# Nanobody variants against the DUF4258 domain-containing protein of Ureaplasma diversum

This page follows a nanobody (VHH) through a series of substitutions against the DUF4258 domain-containing protein from Ureaplasma diversum. The target sequence shown may be one domain of the protein. Each variant is built on the working design, meaning the best design so far, and replaces it only if it is predicted to do better. Every structure here is a computed model, and every binding outcome is inferred from such models; nothing has been measured. Numbering runs sequentially along each chain as shown, so nanobody positions do not follow an antibody numbering scheme.

Target sequence: MSYYGIIKYKLTDHAISRLKQREPKFKDMSNIMISAHINQRLNNIRPAYTDTNGYLVYIDPYNHGYSFLINQDNIVITYTKRSINKGDFYAKRRW

Starting nanobody: QVQLQESGGGLVQAGGSLRLSCAASGNNFKIIEEGWYRQAPGKEREFVASIISGGDTDYADSVKGRFTISRDNAKNTVYLQMNSLKPEDTAVYYCAVFVGYGANPTVVKEYWGQGTQVTVSS

Backbone model:
Amino acid sequence: MSYYGIIKYKLTDHAISRLKQREPKFKDMSNIMISAHINQRLNNIRPAYTDTNGYLVYIDPYNHGYSFLINQDNIVITYTKRSINKGDFYAKRRW
Amino acid sequence: QVQLQESGGGLVQAGGSLRLSCAASGNNFKIIEEGWYRQAPGKEREFVASIISGGDTDYADSVKGRFTISRDNAKNTVYLQMNSLKPEDTAVYYCAVFVGYGANPTVVKEYWGQGTQVTVSS
Repeated sequence: MSYYGIIKYKLTDHAISRLKQREPKFKDMSNIMISAHINQRLNNIRPAYTDTNGYLVYIDPYNHGYSFLINQDNIVITYTKRSINKGDFYAKRRW
Repeated sequence: QVQLQESGGGLVQAGGSLRLSCAASGNNFKIIEEGWYRQAPGKEREFVASIISGGDTDYADSVKGRFTISRDNAKNTVYLQMNSLKPEDTAVYYCAVFVGYGANPTVVKEYWGQGTQVTVSS
């Protein structure tokens, strides 16, 4: 068994599109290469919080201004800029 | 099934403002993300702005500080407030809605409006 066939997180086409919009290097990669790269980013981190719809928000360790939205089945739904000082503040600030 | 109705486009002088609206209708859908995209003649469609269900927003660098996306959950309507418009903002603007359905939320379906023309004269 090859060790590097392990993929925990599955990316939607939408998430891949958003990644390409934000990181030009992904435009030159296959979807398989993008998936492997993003799984490398995600495999040793925890979600920062859960949004009001029950989706997990993971801060991108390579770009702290951006986050992955991931459902309970480890499906990466989207990739978006995180607004620390605005809308998502209410989801976290009560600690 | 989601249907989208865009409005608010038109002709405006450079430096002016427009507000685009996109009303979504349909049954049994959960909106994950809504956004605006634009396409100028002879160019690829490009990302403009997005808002996710948790409230986080994102913008293309070319529109940051000038455009604001917002949502009225009671009306299922997303808005794009466009200020300080420039001739290079001239394009057909499309709203997009990304939704999950039913017991298999692992699929994100996308719905697109028909587009609304925005023309910014110098």

## The site

The starting nanobody is modelled against a surface built from helix, strand and loop. On the target's helices, His14, Arg18, Gln21 and Arg22 face the binder. Ile77, Thr78, Thr80 and Lys81 come from strands, while Thr12 and Asn53 sit in loops. Arg18, Arg22 and Lys81 make part of this surface strongly positive, and Ile77 adds a greasy spot.

The binder meets it with all three CDRs and some framework. In CDR1, Glu33 forms a salt bridge with target Arg18 and hydrogen bonds to His14 and Thr78, while Ile32 rests on Ile77. In CDR2, Asp58 forms salt bridges with Arg18 and Arg22, Ser50 hydrogen bonds to Arg18, Ser53 hydrogen bonds to Asn53, and Ile52 lies against Thr80. In CDR3, Phe98 covers His14, and Val108 touches Thr12 and His14. Framework residue Phe47 sits on Arg18 and Gln21, and framework Asp61 pairs with Arg22. Framework Lys64 lies near target Lys81, a pairing of like charges.

## 1. p.Asp58Val

The first substitution is in CDR2. Asp58 forms salt bridges with target Arg18 and Arg22 and also lies against Lys81. Valine is of moderate size, but it is uncharged and greasy.

Note: p.Asp58Val is predicted to weaken the complex with the target severely. The working design stays as it is. The model gives no trustworthy placement for this variant, so its new contacts cannot be read. A likely reason is that valine cannot answer the positive charge of the two arginines.

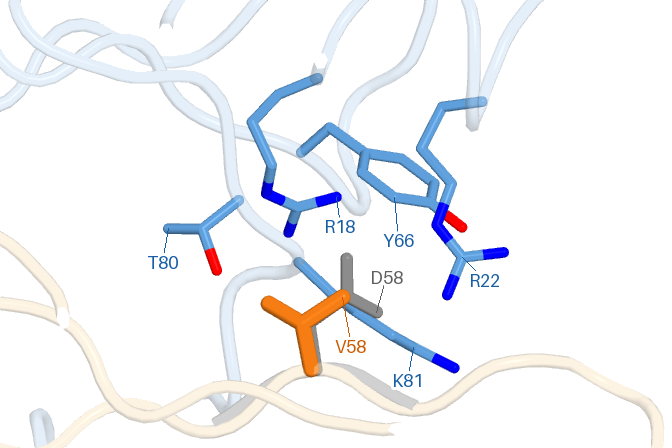
Close-up of p.Asp58Val laid onto the earlier design's pose, with the old side chain in gray, the new one in orange and target residues Arg18, Arg22, Tyr66, Thr80 and Lys81 in blue. The close-ups each come from a single predicted structure, whose polar contacts are dashed; some don't hold up in repeat predictions, and the text doesn't count them.

## 2. p.Asp58Gly

The same CDR2 position is changed again, from the same working design. Asp58 still pairs with target Arg18 and Arg22 and touches Lys81. Glycine removes the side chain altogether.

Once p.Asp58Gly is made, the predicted interaction with the target is badly undermined, and the variant is not kept. Again the modelled binding position is too uncertain to list contacts. The result fits a need for negative charge here, since glycine, like valine, has none to offer.

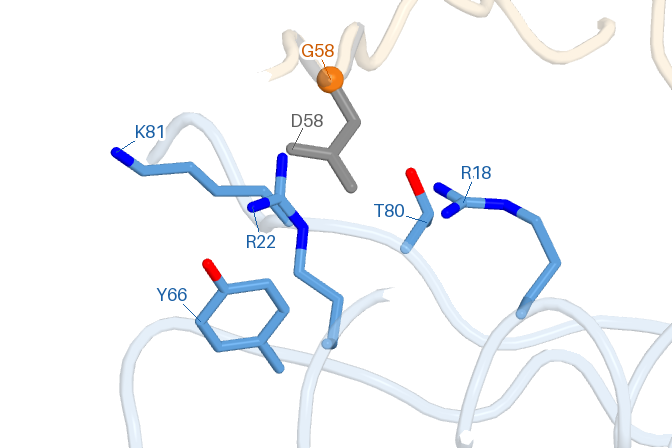
Close-up of p.Asp58Gly laid onto the earlier design's pose, with target residues Arg18, Arg22, Tyr66, Thr80 and Lys81.

## 3. p.Ile52Phe/p.Ser53Ile/p.Phe98Tyr

This variant carries three substitutions, two in CDR2 and one in CDR3. Ile52 lies against target Thr80, Ser53 hydrogen bonds to Asn53, and Phe98 covers His14. The changes enlarge position 52, swap a small polar residue for a greasy one at 53, and add a hydroxyl to the aromatic ring at 98.

Relative to the working design, p.Ile52Phe/p.Ser53Ile/p.Phe98Tyr is predicted to weaken the association with the target. The working design is unchanged. No reliable arrangement emerges from the model, so the fate of each contact is unknown. Isoleucine cannot replace the side-chain hydrogen bonding of serine, which may contribute, but the three effects cannot be separated.

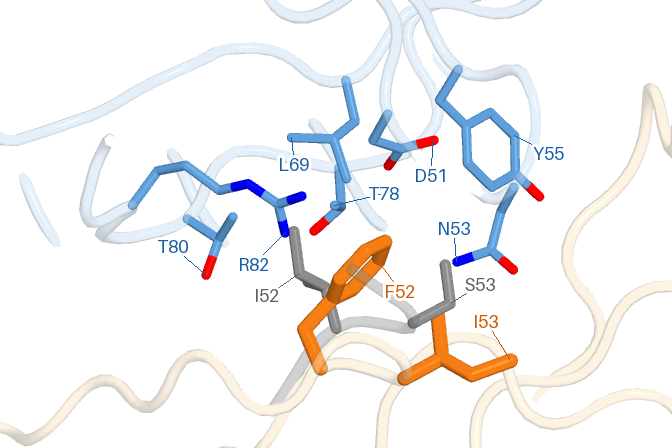
Close-up of p.Ile52Phe and p.Ser53Ile, with target residues Asp51, Asn53, Tyr55, Leu69, Thr78, Thr80 and Arg82.

## 4. p.Asp58Ser

Position 58 in CDR2 is tested with a small polar residue. Asp58 holds target Arg18 and Arg22 through salt bridges and rests on Lys81. Serine can still hydrogen bond, but it carries no charge.

Flagging p.Asp58Ser: predicted to be far looser than the working design, which therefore stays in place. The new contacts cannot be judged, because the binding position is not modelled with confidence. Serine's polarity does not appear to make up for the missing charge, in keeping with the valine and glycine variants.

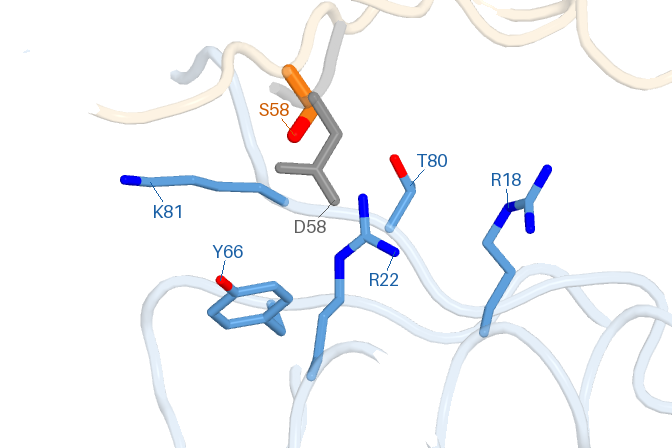
Close-up of p.Asp58Ser, with target residues Arg18, Arg22, Tyr66, Thr80 and Lys81.

## 5. p.Glu33Gln

This substitution moves to CDR1. Glu33 forms a salt bridge with target Arg18, hydrogen bonds to His14 and Thr78, and packs against His14. Glutamine is nearly the same size and remains polar, but it is neutral, so the variant is a close test of charge.

Note: p.Glu33Gln is expected to weaken the complex with the target by a wide margin. It is set aside. The model does not settle on a dependable pose, so any remaining hydrogen bonds cannot be confirmed. With size so nearly conserved, loss of the negative charge facing Arg18 is the likeliest cause.

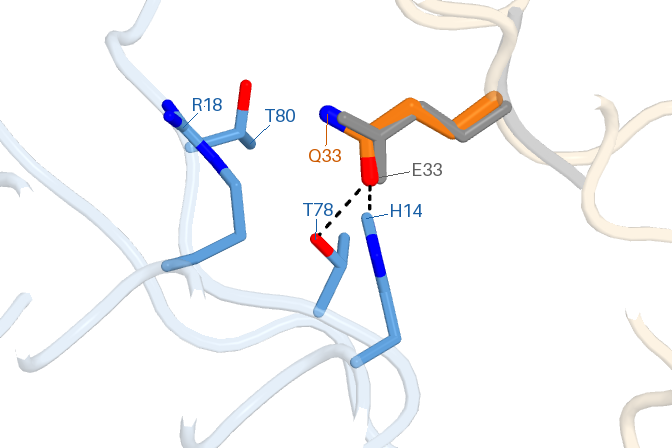
Close-up of p.Glu33Gln, with target residues His14, Arg18, Thr78 and Thr80.

## 6. p.Tyr59Val

Tyr59 lies in CDR2, directly after Asp58. Its listed contact is a hydrogen bond from its own backbone to target Arg22; the aromatic side chain has no listed contact of its own. Valine is smaller and lacks both the ring and the hydroxyl.

Once p.Tyr59Val is made, the interaction with the target is predicted to be strengthened. The variant becomes the working design, and Val59 is carried forward. The backbone hydrogen bond to Arg22 is still there, as might be expected of a contact that does not use the side chain. Nothing else in the contacts explains the improvement.

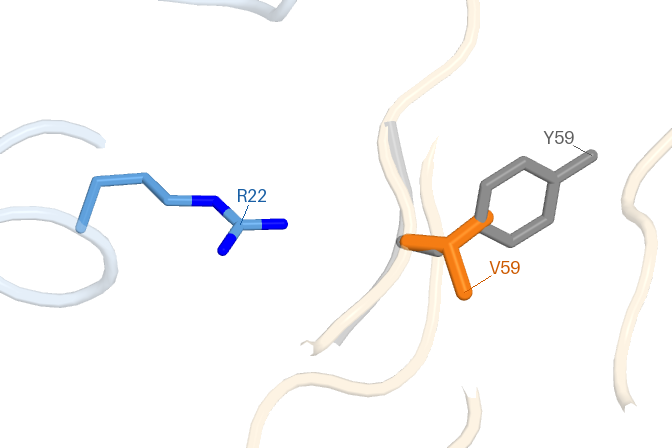
Close-up of p.Tyr59Val, with target residue Arg22.

## 7. p.Phe98Leu

Phe98 sits in CDR3 and packs on target His14. Leucine keeps the greasy character but is smaller and has no aromatic ring.

Relative to the working design, p.Phe98Leu is predicted to strengthen the association with the target. It becomes the new working design, now carrying Val59 and Leu98. Leu98 still packs on His14. Elsewhere, Ile32 gains contact with Tyr55, Thr106 reaches Asp73, and Val108 exchanges His14 for Ile77. The smaller side chain may let the neighbouring parts of the binder settle more closely, though that is only an inference.

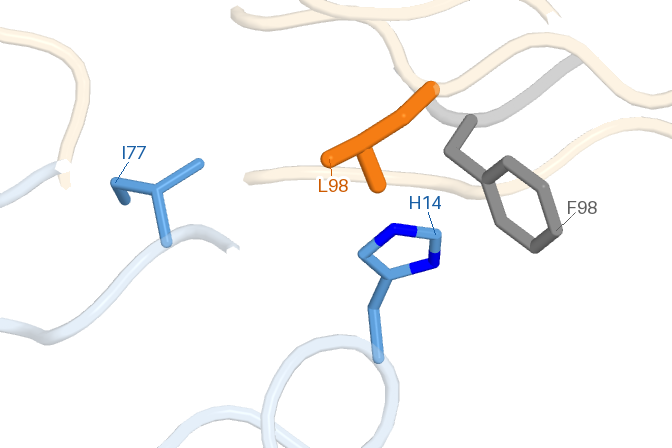
Close-up of p.Phe98Leu, with target residues His14 and Ile77.

## 8. p.Ile32Val/p.Ile52Leu/p.Asp58Asn

Three substitutions arrive together, one in CDR1 and two in CDR2. Ile32 packs on target Tyr55 and Ile77, Ile52 on Thr80, and Asp58 holds Arg18 and Arg22 while touching Lys81. The first two changes are modest greasy swaps; the third keeps roughly the same size but removes the charge.

Flagging p.Ile32Val/p.Ile52Leu/p.Asp58Asn: probably much looser than the working design, according to the model. The working design is retained. The binder shifts on the target. Val32 keeps Ile77 but loses Tyr55, and Leu52 moves from Thr80 to Leu69. Asn58 loses both salt bridges and instead hydrogen bonds to the backbone of Lys81, with packing on Lys81 and Arg82. Glu33 gives up its hydrogen bonds to His14 and Thr78 for one to Thr80. The lost charge at 58 is consistent with the earlier variants there, but the share of each substitution is unresolved.

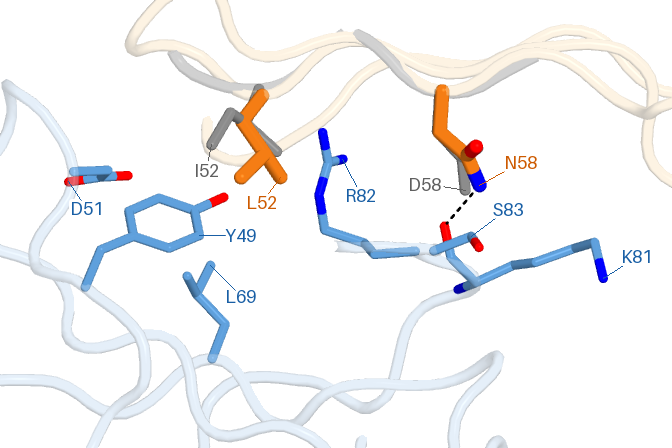
Close-up of p.Asp58Asn and p.Ile52Leu, with the old binder laid onto the new pose and target residues Tyr49, Asp51, Leu69, Lys81, Arg82 and Ser83.

## 9. p.Val108Tyr

Val108 is in CDR3 and packs on target Ile77. Tyrosine is larger and brings both an aromatic ring and a hydroxyl, so it could combine greasy contact with hydrogen bonding.

Note: p.Val108Tyr is expected to leave the complex with the target about unchanged. It is not carried forward. Tyr108 keeps Ile77, adds packing on Ile75 and forms a hydrogen bond to Asn71. Meanwhile Asn104 loses contact with Gln72, Pro105 with Tyr55, and Thr106 with Asp73. The gains and losses may roughly cancel.

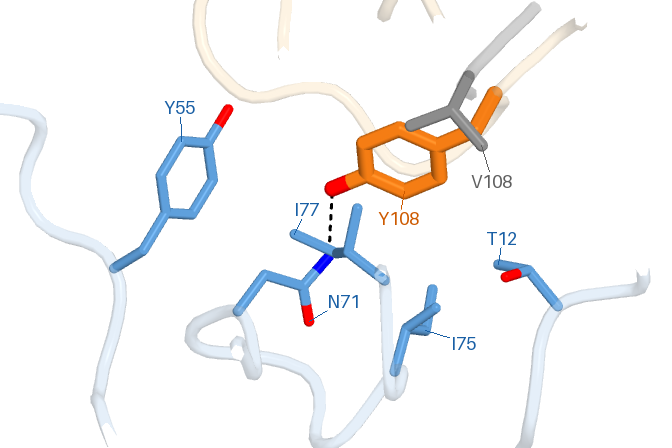
Close-up of p.Val108Tyr, with target residues Thr12, Tyr55, Asn71, Ile75 and Ile77.

## 10. p.Lys30Arg

Lys30, in CDR1, only grazes target Asn53 in the working design. Arginine is also positively charged, with a larger polar end.

Once p.Lys30Arg is made, the interaction with the target is predicted to be preserved much as in the working design, which keeps Lys30. Arg30 packs more definitely on Asn53. Because the charge is the same and the contact lies at a neutral residue, a small effect is plausible.

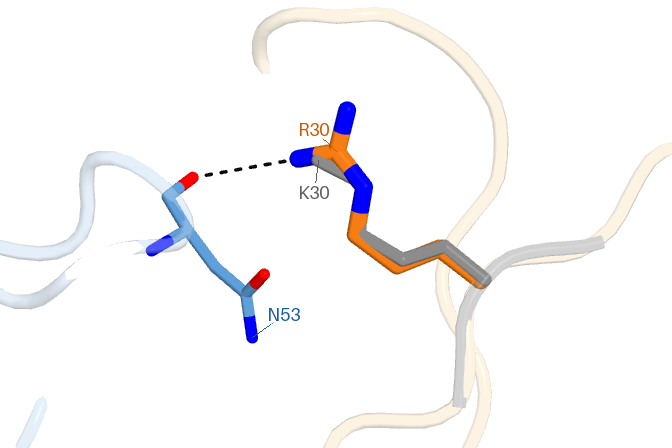
Close-up of p.Lys30Arg, with target residue Asn53.

## 11. p.Leu98Trp

Position 98 in CDR3 returns, now starting from leucine, which packs on target His14. Tryptophan is much bulkier and aromatic, and its ring system can also take part in a hydrogen bond.

Relative to the working design, p.Leu98Trp is predicted to weaken the association with the target greatly. Leu98 stays. Trp98 still packs on His14 and even gains a hydrogen bond to it. The cost appears elsewhere: Asp58 loses its salt bridge with Arg18, Phe47 loses its packing on Arg18, and Ile32 leaves Tyr55. The extra bulk probably disturbs the surrounding fit, whereas leucine is compatible with it.

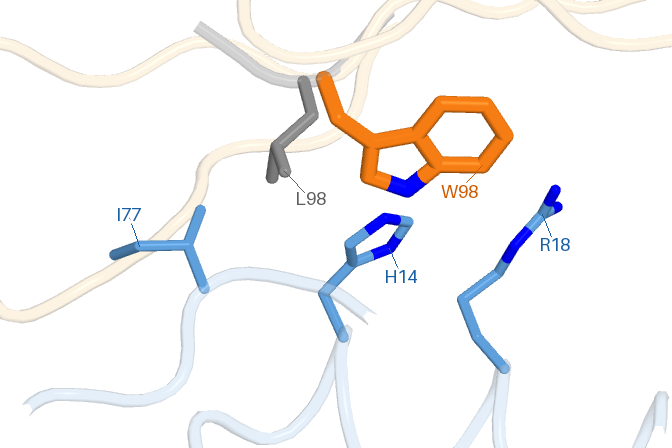
Close-up of p.Leu98Trp, with target residues His14, Arg18 and Ile77.

## 12. p.Gly102Pro/p.Thr106Asn/p.Val108Tyr

All three substitutions are in CDR3. Gly102 has no steady contact with the target, Thr106 packs on Asp73 and Ile75, and Val108 packs on Ile77. Proline restricts the backbone, asparagine offers an amide for hydrogen bonding, and tyrosine returns at 108 in new company.

Flagging p.Gly102Pro/p.Thr106Asn/p.Val108Tyr: probably tighter than the working design, on the model's evidence. All three substitutions are carried forward. Pro102 still makes no steady contact. Asn106 keeps its packing and adds hydrogen bonds to Asn71 and Asp73. Tyr108 packs on Thr12, Ile75 and Ile77 and hydrogen bonds to Asn71. Some contacts disappear, including Ile32 with Ile77 and Pro105 with Tyr55. Tyr108 alone made little predicted difference, so the gain seems to need at least one of its partners; added polar contact from Asn106 is a plausible contributor, but Pro102 is not ruled out.

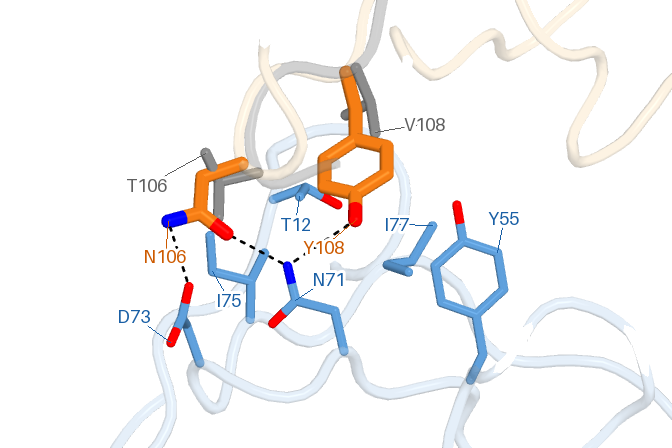
Close-up of p.Thr106Asn and p.Val108Tyr, with target residues Thr12, Tyr55, Asn71, Asp73, Ile75 and Ile77.

## 13. p.Lys30Arg

The CDR1 substitution is repeated on the new working design. Lys30 again makes only marginal contact with target Asn53, and arginine again preserves the positive charge.

Note: p.Lys30Arg is expected to leave the complex with the target about unchanged, and Lys30 remains. Arg30 brushes against Asn53 and Tyr55 without a firm hold on either, while Ile32 regains contact with Ile77. Keeping the charge at the margin of the interface probably explains why so little changes.

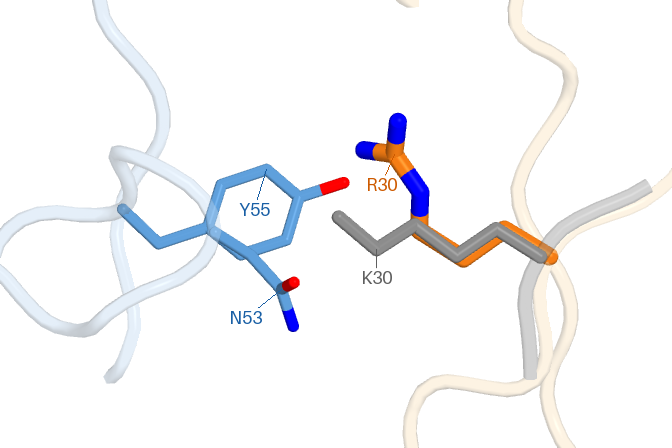
Close-up of p.Lys30Arg, with target residues Asn53 and Tyr55.

## 14. p.Ser50Thr/p.Asp56Tyr/p.Val59Arg

Three CDR2 positions change together. Ser50 hydrogen bonds to target Arg18. Asp56 packs on Arg82 and Ser83, and its side chain hydrogen bonds to the backbone of Ser83. Val59 contributes a backbone hydrogen bond to Arg22. Threonine retains a hydroxyl, tyrosine replaces a charge with an aromatic ring, and arginine adds a positive charge.

Once p.Ser50Thr/p.Asp56Tyr/p.Val59Arg is made, the predicted interaction with the target is preserved at about the level of the working design, which is not replaced. Thr50 packs on Arg18 instead of hydrogen bonding to it. Tyr56 keeps Arg82 but loses Ser83, and Arg59 retains the backbone hydrogen bond to Arg22. Asp58 also gains packing on Tyr66. The combination is tolerated, but individual effects could be hiding one another.

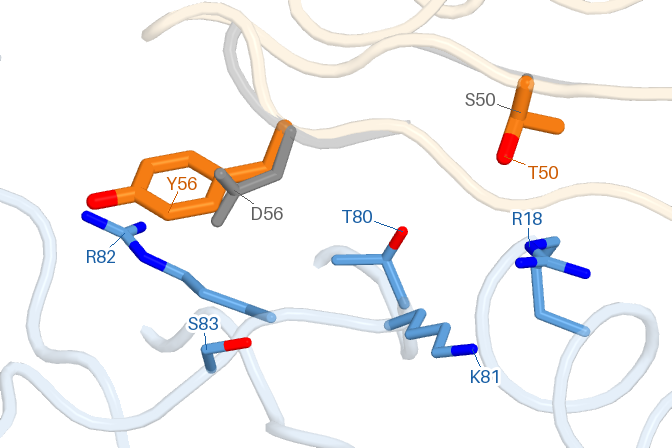
Close-up of p.Asp56Tyr and p.Ser50Thr, with target residues Arg18, Thr80, Lys81, Arg82 and Ser83.

## 15. p.Val99Ala

Val99 follows Leu98 in CDR3 but has no steady contact with the target. Alanine is a smaller greasy residue.

Relative to the working design, p.Val99Ala is not predicted to alter the association with the target appreciably. Val99 is kept. Ala99 also makes no steady contact. Asp56 loses its hydrogen bond to the backbone of Ser83, yet the overall prediction barely moves. A modest trim away from the target is a reasonable explanation.

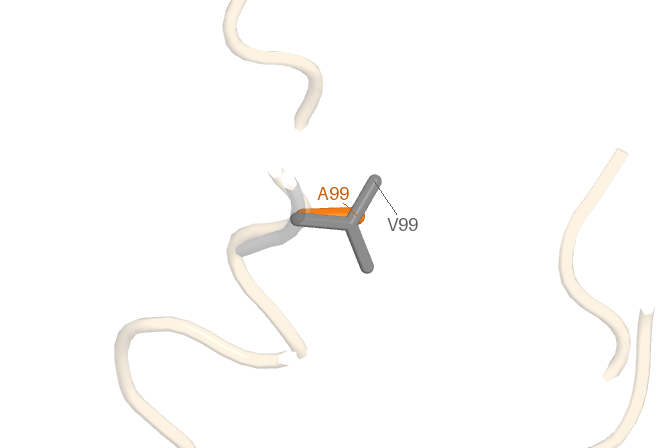
Close-up of p.Val99Ala, where no target residue is close enough to be drawn.

## 16. p.Asn104Arg

Asn104 is in CDR3 and has no steady target contact in the working design. Arginine is longer and positively charged, giving it more reach.

Flagging p.Asn104Arg: probably close to indistinguishable from the working design, as modelled. Asn104 stays. Arg104 finds no steady partner on the target either, so the added length and charge seem to go unused.

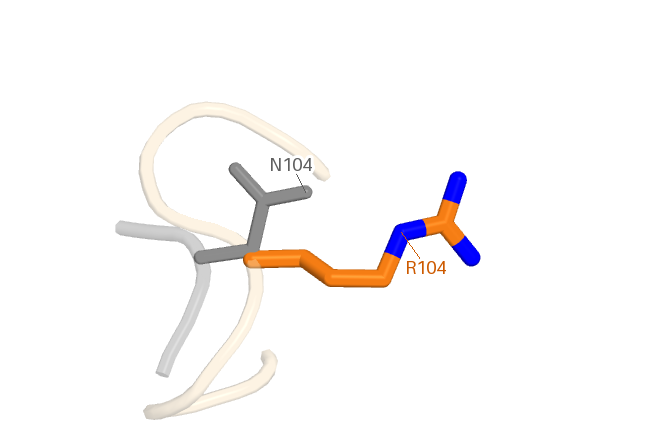
Close-up of p.Asn104Arg, where no target residue is close enough to be drawn.

## 17. p.Ile32Thr

Ile32, in CDR1, packs on target Tyr55. Threonine is smaller and more polar, though it keeps a methyl group that can still make greasy contact.

Note: p.Ile32Thr is expected to weaken the complex with the target. Ile32 is retained. Thr32 still touches Tyr55, and Glu33 gains packing on His14. However, Asn106 loses its hydrogen bonds to Asn71 and Asp73, along with its packing on Asp73. The smaller greasy surface at 32 may support the interface less well, but the contacts do not show how this change reaches Asn106.

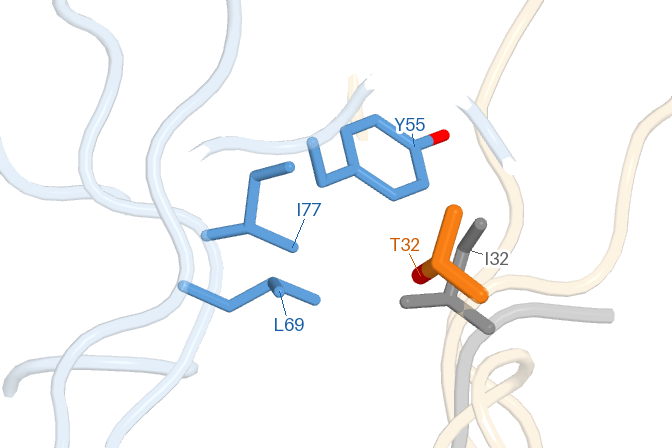
Close-up of p.Ile32Thr, with target residues Tyr55, Leu69 and Ile77.

## 18. p.Asp58Gly

The glycine substitution in CDR2 is repeated in the new background. Asp58 still forms salt bridges with target Arg18 and Arg22 and packs on Lys81, and glycine again removes the whole side chain.

Once p.Asp58Gly is made, the predicted interaction with the target is severely undermined, and Asp58 is kept. This time the new contacts can be read. Gly58 merely skims Lys81, Ser50 trades its hydrogen bond to Arg18 for one to Thr80, and Asp56 loses Ser83. Binder Glu44 gains a salt bridge with target Lys27, but this does not rescue the prediction. Losing the charge that faces two arginines remains the simplest explanation.

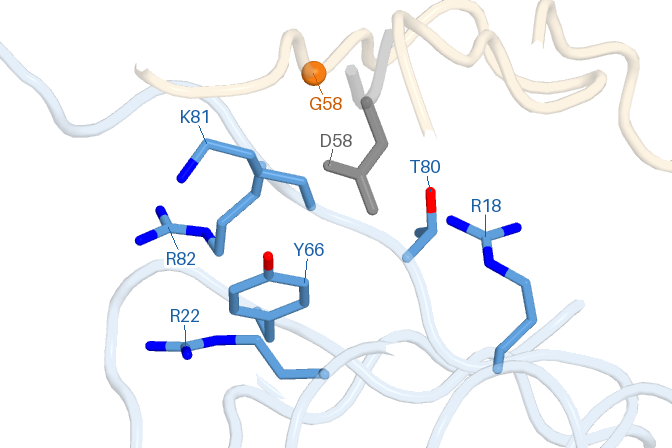
Close-up of p.Asp58Gly, with target residues Arg18, Arg22, Tyr66, Thr80, Lys81 and Arg82.

## The resulting design

The best design overall is the variant from section 12. Compared with the starting nanobody, it carries p.Tyr59Val/p.Phe98Leu/p.Gly102Pro/p.Thr106Asn/p.Val108Tyr, and it is predicted to bind far better.

Final nanobody: QVQLQESGGGLVQAGGSLRLSCAASGNNFKIIEEGWYRQAPGKEREFVASIISGGDTDVADSVKGRFTISRDNAKNTVYLQMNSLKPEDTAVYYCAVLVGYPANPNVYKEYWGQGTQVTVSS

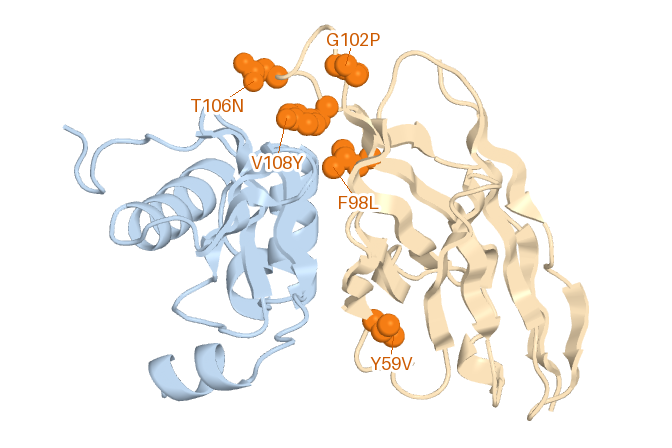
The whole final complex, with the target in pale blue, the binder in pale orange and the side chains that differ from the start as orange spheres.

## What this target wants from a binder

The predictions favor negative charge facing the target's arginines. Position 58 wants aspartate, paired with Arg18 and Arg22: valine, glycine and serine are each predicted to be much worse, and asparagine fares no better within a combination. Position 33 wants glutamate opposite Arg18, since even the closely matched glutamine is strongly disfavored.

Position 98 favors a compact greasy side chain against His14. Leucine is predicted to improve on phenylalanine, while tryptophan costs far more than its extra contact returns. Tyrosine was seen there only in a losing combination, so its own effect is uncertain. At position 32, isoleucine is preferred to threonine near Tyr55; valine remains unresolved.

Towards Asn71, Asp73, Ile75 and Ile77, the favored CDR3 pairs asparagine at 106 with tyrosine at 108, alongside proline at 102. This should be read as a set, because tyrosine alone is roughly neutral and the other two were never separated. At position 59, valine is favored over tyrosine, although the shared backbone hydrogen bond to Arg22 does not explain why.

Other positions appear more forgiving. Lysine and arginine are nearly interchangeable at 30, and the single changes tried at 99 and 104 matter little. The changes at 50, 56 and 59 are tolerated together, without showing that each is harmless alone. Position 52, near Thr80, and position 53, near Asn53, were changed only within losing combinations, so keeping isoleucine and serine there is the cautious choice. Above all, the predictions advise against neutralizing Asp58 or Glu33, or forcing a bulky ring in at 98, even when a new local contact looks attractive.